Engineer: The surface this nanobody covers is mostly helical, with charged side chains beside a hydrophobic patch that extends onto neighbouring strands. It belongs to a stress responsive a/b barrel domain-containing protein from Sarcocystidae.

The target sequence is MAYGLRHIVCFKFKPATPAELLEQFIQDGRQLKALIPELDFFIDMRTSVTEDRTKGFSHFLYSEFHGKDQLQVYAEHPKHKEFVAKFKPHFEDVMAFDLPM

The starting nanobody is QVQLVESGGGMVQPGGSLRLSCAASGFTFSKYSMSWVRRAPGKGPEWVSTIIYIKNIKSYADSVKGRFTISRDNAKNTLYLQMNSLKPEDTALYYCARDDYDGVWSTYDHWGQGTQVTVSS

The two are predicted to dock like this:
Amino acid sequence: MAYGLRHIVCFKFKPATPAELLEQFIQDGRQLKALIPELDFFIDMRTSVTEDRTKGFSHFLYSEFHGKDQLQVYAEHPKHKEFVAKFKPHFEDVMAFDLPM
Amino acid sequence: QVQLVESGGGMVQPGGSLRLSCAASGFTFSKYSMSWVRRAPGKGPEWVSTIIYIKNIKSYADSVKGRFTISRDNAKNTLYLQMNSLKPEDTALYYCARDDYDGVWSTYDHWGQGTQVTVSS
């Protein structure tokens, strides 16, 4: 069954952020699916292969949910909160988009 | 002004039960997800349970699953935690917290003073 909502988050990291932490961000983001087994969703974490028009937003979370209520379950999940708490101090800026399927 | 006031703590023997309450005021209670968080002596905060205001979806820490039940009564602006089969490791100061979801992530923006639960022989 297709999901009903695409949730896309673009991350700009502070310039001093260590490369090791950026790699951990990708790995931890991808692990959220396994850490939230009670929720049916898709998640992937990627970097931009081009830089010209990114304005420094180098990392993307791409995810799909059945609806806005399921996105909120994800966002309020304690494993998601732990993930955010670990990396949010290193964000310079974040933007997010929610698109119908 | 947002206020959260916990009650119902006390001393209980292992295997016993307690029901915690959190009286909420100063906001539209039914529009907010709510959590219980506990702090054992000498330890940092540990998440216990969350009830999400949409469809009252409930989640629990592994350490309390099957023993604790979160619930709410929106007509009374009250959050509850039923704690059964209590163990000495459940000894902690239990806080009610309001979840604030901004469309991307959630934080705890208001806390009560806590209610003490002590489980000992």

How do they meet?

Analyst: Every structure and outcome here comes from a computational prediction, with no binding measurements behind it. Numbering is sequential along each chain. The binder's CDR2 lies against target Asp69 and Val73, its CDR1 reaches Glu76, and its framework touches Pro78. CDR3 stretches from target Gln72 across Lys81 to the hydrophobic patch.

Engineer: What does I54Y do in CDR2?

Analyst: It leaves predicted affinity about unchanged. Binder Ile54 rests against target Asp69, and tyrosine does the same, finding no new partner for its ring or hydroxyl. The starting design stays.

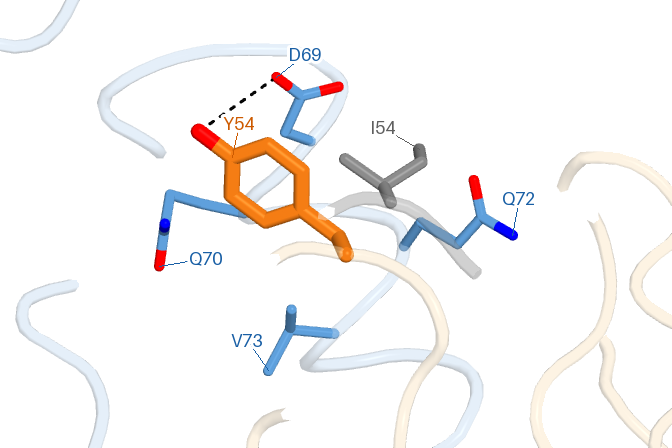
I54Y near target Asp69 and Gln72, with the old side chain gray, the new one orange and target residues blue. These views use one predicted model apiece and draw its polar contacts as dashes; the text follows the consensus of the predictions, so the two can differ.

Engineer: And Y101F, in CDR3?

Analyst: This is a comparable predicted binder, and it is not kept. Binder Tyr101 lies against target Gln72, Ala75 and Glu76. Phenylalanine retains the first two, while binder Asp99 picks up contact with Glu76, so the hydroxyl appears dispensable.

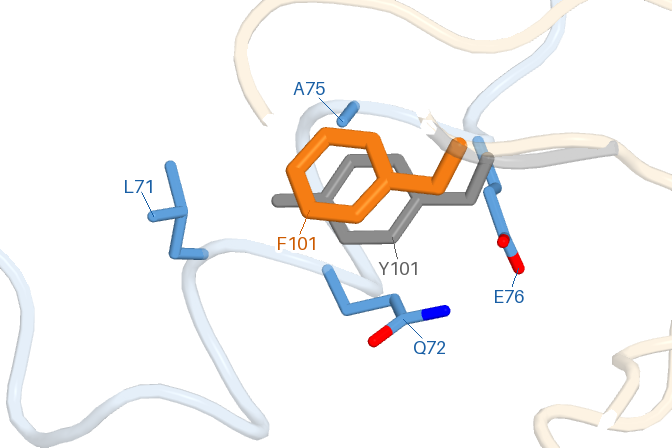
Y101F beside target Gln72, Ala75 and Glu76.

Engineer: How does S33Q/I57R fare?

Analyst: It is a poorer predicted binder. In the starting binder, Ser33 of CDR1 hydrogen-bonds to target Glu76, and Ile57 of CDR2 touches target Val73. The variant cannot be placed reliably. Longer side chains may crowd these contacts, but either substitution could be responsible.

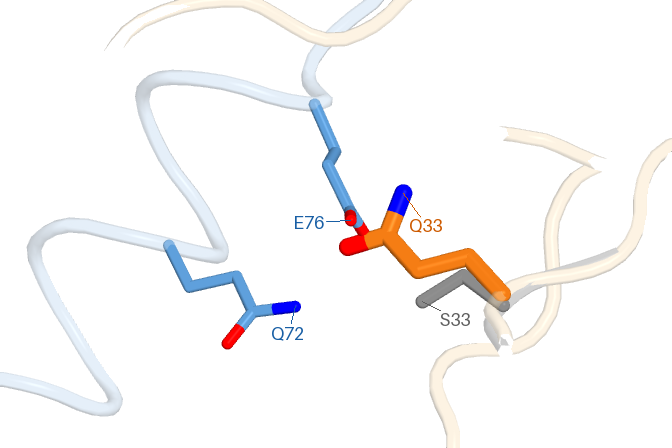
S33Q laid onto the earlier pose, with target Gln72 and Glu76.

Engineer: What about Y53Q in CDR2?

Analyst: It is expected to enhance affinity and becomes the best design so far. Both side chains only graze target Gln72, so the local contacts do not explain the gain. The additions appear in CDR3, where binder Val104 meets target Val9 and binder Ser106 hydrogen-bonds to target Glu76.

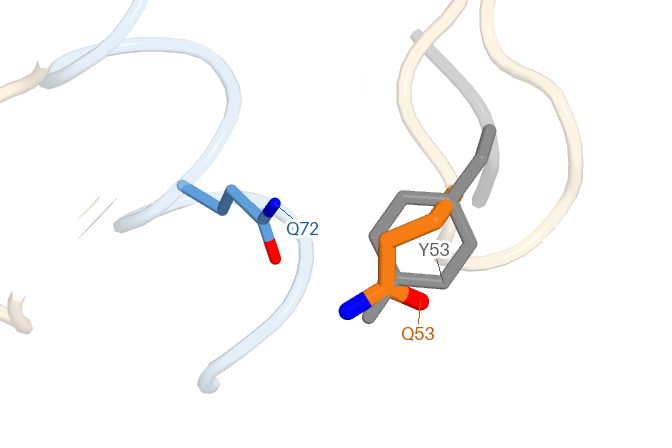
Y53Q next to target Gln72.

Engineer: With Y53Q in place, what comes of W105G/Y108Q?

Analyst: This CDR3 pair gives a far poorer predicted binder, with no dependable pose. Binder Trp105 ordinarily nestles against target Val84, Lys88, Phe91 and Val94, while binder Tyr108 leans on target Lys81 and hydrogen-bonds to it. Removing both aromatic groups probably sacrifices much buried surface, though their shares cannot be separated here.

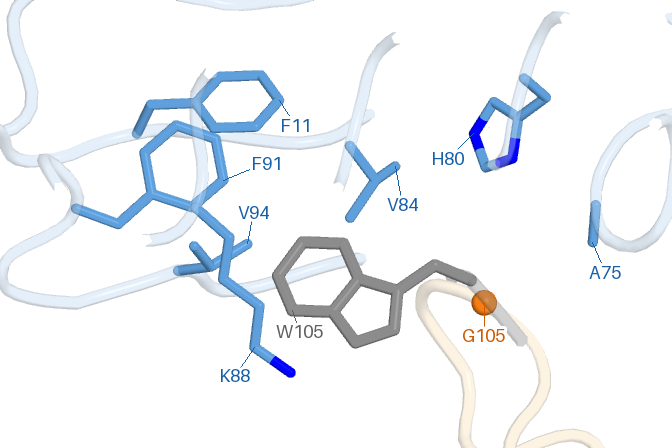
W105G among target Val84, Lys88, Phe91 and Val94.

Engineer: And I54Y/W105F?

Analyst: Predicted affinity holds about level, so neither is carried forward. Binder Phe105 keeps target Val84, Phe91 and Val94 and trades Lys88 for Phe11, suggesting that a smaller aromatic can serve this patch. Binder Tyr54 keeps target Asp69 but loses Gln72. Elsewhere, binder Gln53 and Ile57 gain contacts with those two residues, while Ser106 loses its hydrogen bond to target Glu76.

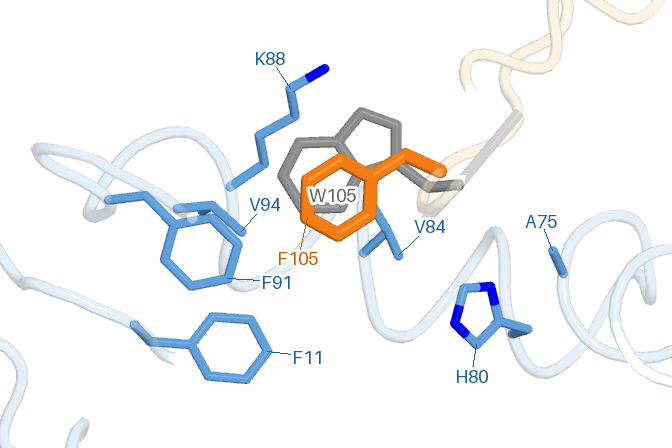
W105F with target Phe11, Val84, Phe91 and Val94.

Engineer: What does I54Y do alone on the Y53Q background?

Analyst: Here it is expected to reduce affinity. Binder Ile54 touches target Asp69 and Gln72, whereas tyrosine touches only Asp69, and the bond from binder Ser106 to target Glu76 again disappears. A previously neutral substitution can thus become costly once its neighbour changes. The comparison also suggests that W105F offsets that cost.

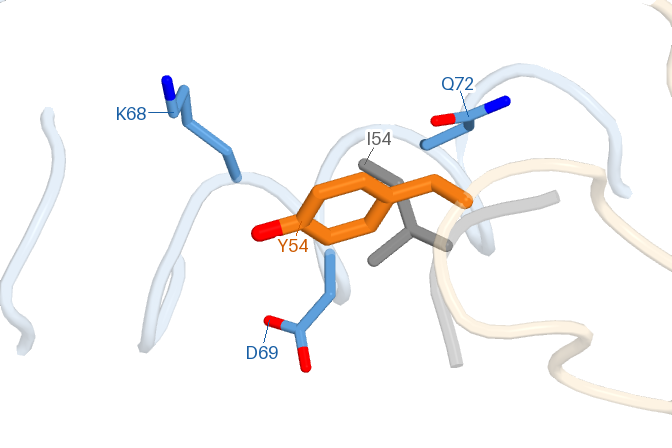
I54Y near target Lys68, Asp69 and Gln72.

Engineer: What happens with V104N in CDR3?

Analyst: The design is a much poorer predicted binder. Binder Val104 makes a hydrophobic contact with target Val9, on a strand, and with asparagine the complex has no trustworthy arrangement. An amide there would probably shed water without gaining compensating hydrogen bonds.

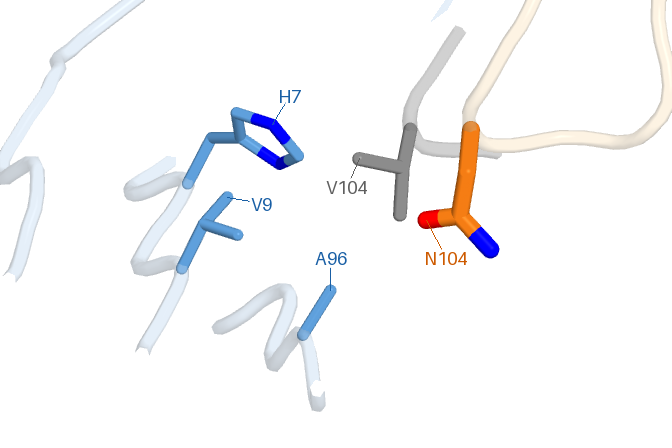
V104N facing target His7, Val9 and Ala96.

Engineer: How about I54L/Y101H?

Analyst: It is expected to reduce affinity sharply. The pair alters binder Ile54, against target Asp69 and Gln72, and binder Tyr101, against Gln72, Ala75 and Glu76. The new contacts are too uncertain to read. A smaller, more polar histidine may cover the helix less well, but leucine's different branching could also matter.

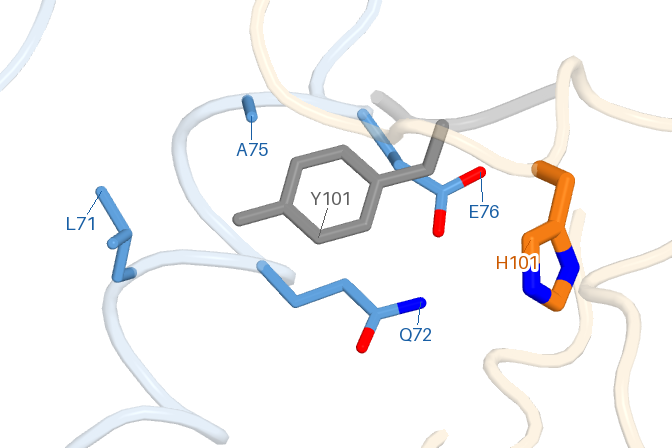
Y101H overlaid on the earlier pose, beside target Gln72, Ala75 and Glu76.

Engineer: And S33D/G103S?

Analyst: This is a far poorer predicted binder that finds no convincing position. Binder Ser33 now hydrogen-bonds to target Gln72 and Glu76, so aspartate would plausibly be repelled by the glutamate. Binder Gly103 only brushes target His7 and Leu71, but CDR3 may need its flexibility. Neither effect is isolated.

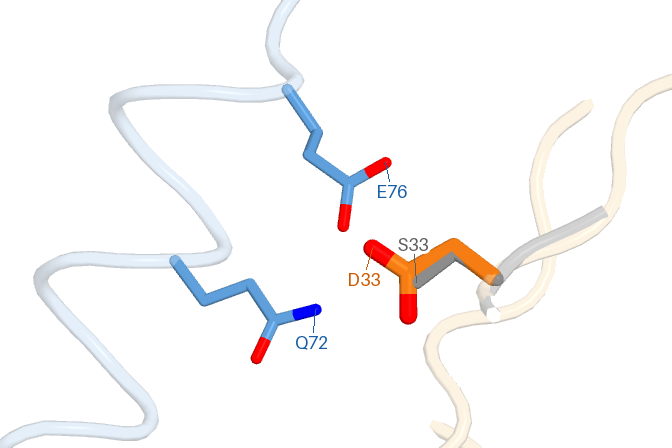
S33D superimposed on the earlier pose, near target Gln72 and Glu76.

Engineer: What does G103Q/S106R give?

Analyst: A large reduction in affinity is expected. Binder Ser106 fits against target Glu76 and hydrogen-bonds to it. Arginine offers a complementary charge, yet no reliable complex emerges. There may be too little room for it, for glutamine in place of binder Gly103, or for both.

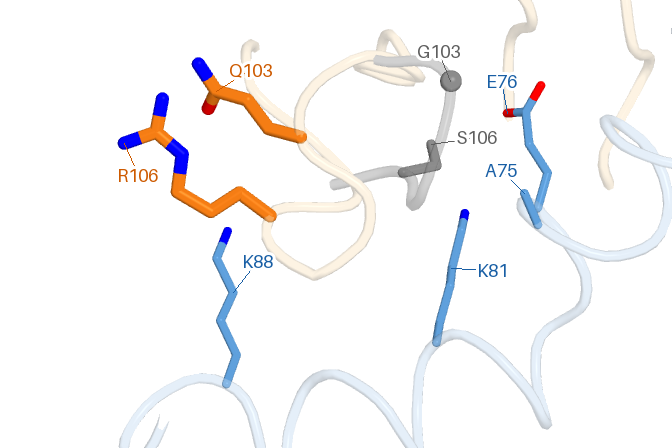
G103Q/S106R laid onto the earlier pose, with target Ala75, Glu76, Lys81 and Lys88.

Engineer: How does I52L/V104W compare?

Analyst: It is a poorer predicted binder than the best design so far. In CDR2, leucine at 52 keeps target Val73 but exchanges Gln72 for Glu76. Binder Trp104 meets target Ala96 instead of Val9, perhaps because it is too large for valine's place. Binder Gln53 gains a hydrogen bond to target Gln72, and the contacts leave unclear which substitution causes the loss.

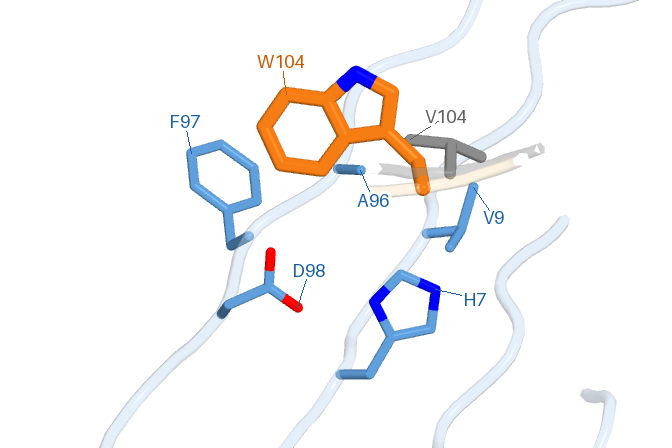
V104W beside target His7, Val9 and Ala96.

Engineer: What about D99W/W105F, both in CDR3?

Analyst: The pair is expected to reduce affinity greatly, and its placement is unresolved. Binder Asp99 forms a salt bridge with target Lys81, although it sits near the like-charged Glu76. Tryptophan removes that bridge and adds bulk. Since the hydrophobic patch accepts Phe105 in another design, D99W is the likelier cause, by inference only.

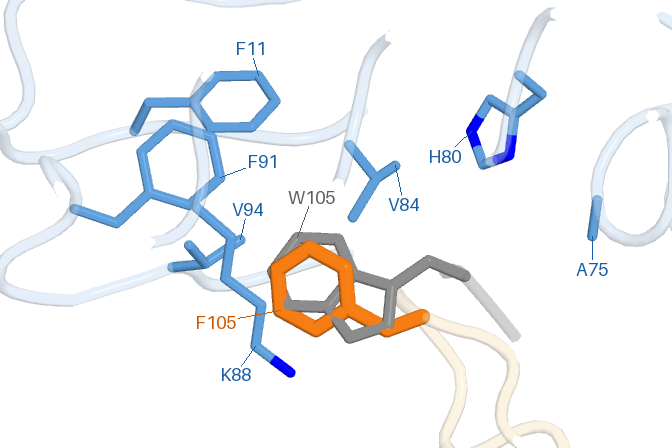
W105F amid target Phe11, Val84, Lys88 and Phe91.

Engineer: And K55G/T107E?

Analyst: This is a better predicted binder, and both join Y53Q in the best design so far. In CDR3, Thr107 hardly reaches target Lys88, whereas the longer, negative glutamate forms a salt bridge with it. In CDR2, glycine gives up Lys55's salt bridge to target Asp69, and Ile52 and Ile54 lose packing. Meanwhile binder Gln53 bonds to target Gln72, and binder Ile57 meets Asp69. The new bridge plausibly helps, but so might the CDR2 rearrangement.

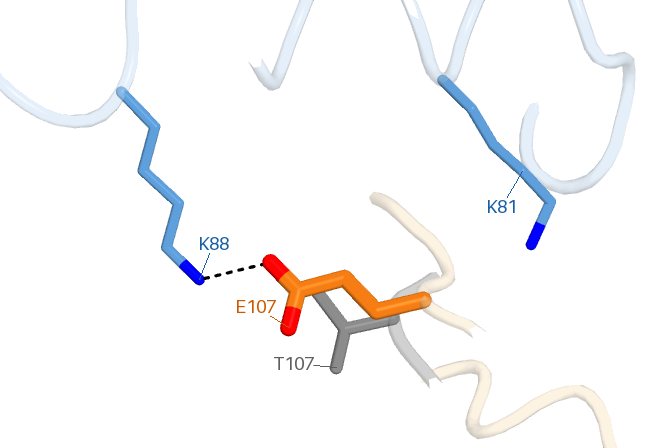
T107E with target Lys81 and Lys88.

Engineer: From there, what does Q53H/E107Y do?

Analyst: It makes a much poorer predicted binder, without a credible pose. It replaces both binder Gln53, the hydrogen-bond partner of target Gln72, and binder Glu107, the charge partner of target Lys88. Disturbing either could account for the result.

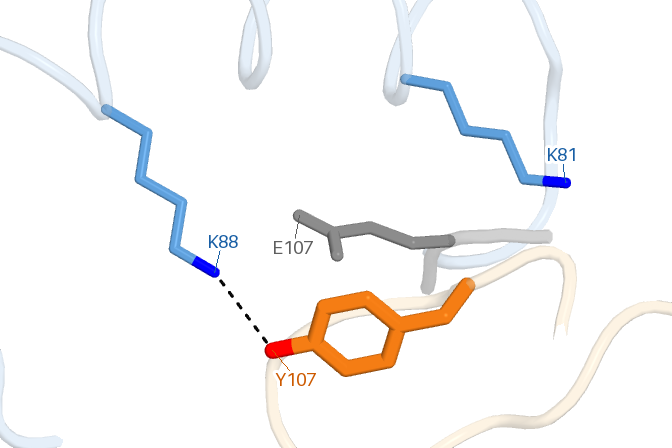
E107Y near target Lys81 and Lys88.

Engineer: And E107W by itself?

Analyst: That is expected to reduce affinity steeply. Tryptophan cannot form the salt bridge to target Lys88, and the binder's placement becomes uncertain. Because uncharged threonine is tolerated in earlier designs, aromatic bulk probably matters as well as the lost charge.

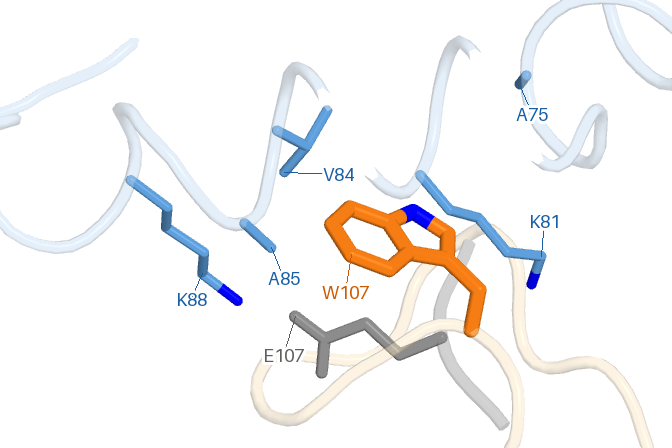
E107W overlaid on the earlier pose, with target Lys81, Val84 and Lys88.

Engineer: What is the effect of I52M/D99N?

Analyst: It is expected to enhance affinity, and both enter the best design so far. Binder Ile52 by now only skims the helix, while flexible methionine settles against target Gln72 and Val73. Binder Asn99 still touches target Glu76 and holds Lys81 by a hydrogen bond instead of a salt bridge, which presumably relieves repulsion from Glu76. Binder Asn56 and Ser106 also gain hydrogen bonds, to target Asp69 and Glu76 respectively. The credit belongs to the pair.

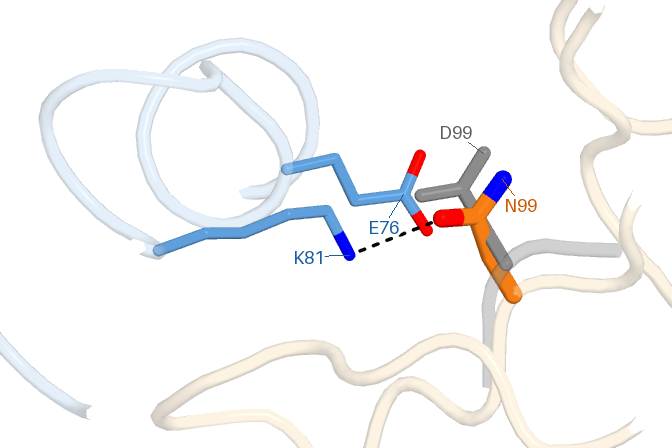
D99N beside target Glu76 and Lys81.

Engineer: How does Y108Q fare on that background?

Analyst: It is a far poorer predicted binder. Binder Tyr108 lies along target Lys81, which glutamine scarcely contacts. Binder Ser106 also loses both its side-chain and backbone hydrogen bonds to that lysine, suggesting that the ring holds Lys81 in position for other partners.

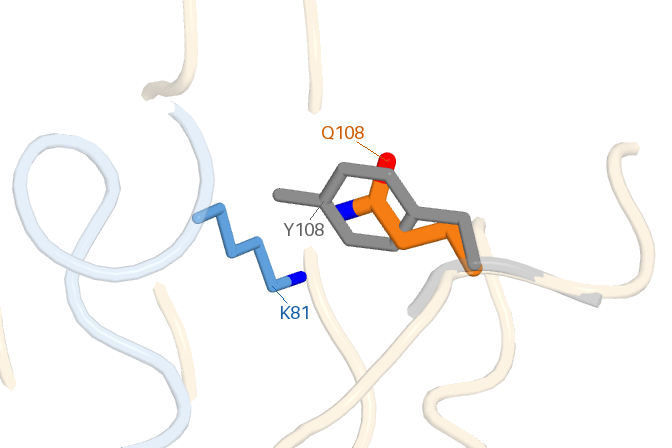
Y108Q next to target Lys81.

Engineer: And V104Q?

Analyst: It is expected to reduce affinity substantially. Glutamine exchanges valine's snug contact with target Val9 for glancing ones around the site, and binder Ser106 loses its hydrogen bonds to target Glu76 and Lys81. As with asparagine, a polar amide seems ill suited to this spot.

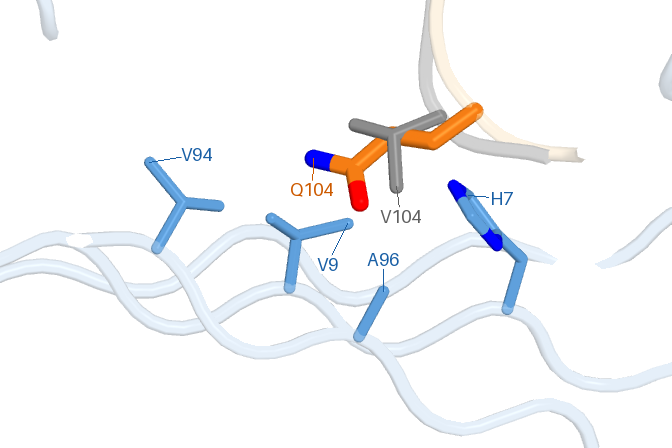
V104Q among target His7, Val9, Val94 and Ala96.

Engineer: Which design comes out best overall?

Analyst: The one carrying I52M/Y53Q/K55G/D99N/T107E, a far better predicted binder than the start, with a confidently modelled interface.

Its sequence is QVQLVESGGGMVQPGGSLRLSCAASGFTFSKYSMSWVRRAPGKGPEWVSTIMQIGNIKSYADSVKGRFTISRDNAKNTLYLQMNSLKPEDTALYYCARNDYDGVWSEYDHWGQGTQVTVSS

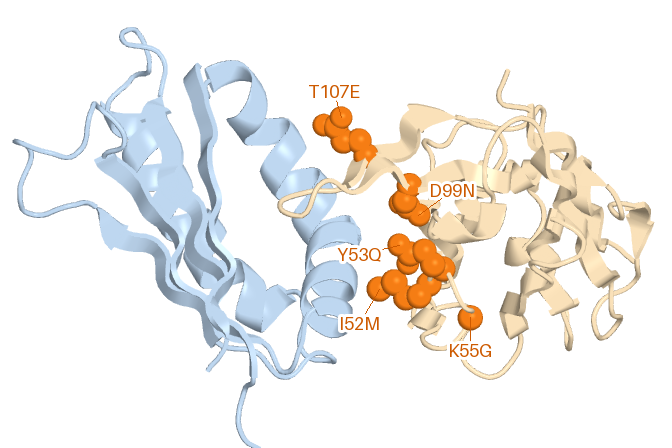
The whole final complex, with the target pale blue, the binder pale orange and side chains that differ from the start as orange spheres.

Engineer: So what does this target want from a binder?

Analyst: The predictions favor a CDR3 with a compact hydrophobic residue at 104 against target Val9, and aromatics at 105 on the patch around Phe91, at 101 over Gln72 and Ala75, and at 108 along Lys81. Around target Glu76 and Lys81, they favor small, neutral hydrogen bonders, namely binder Ser33, Asn99 and Ser106, with glutamate at 107 to meet target Lys88. In CDR2, Met52 and Ile57 cover target Val73, while Gln53 and Asn56 bond to target Gln72 and Asp69.

They disfavor amides at binder 104, glutamine at 108 and large aromatics at 107. On the weaker evidence of paired substitutions, they also argue against negative charge at 33 and added bulk at 33, 99, 103, 104 or 106.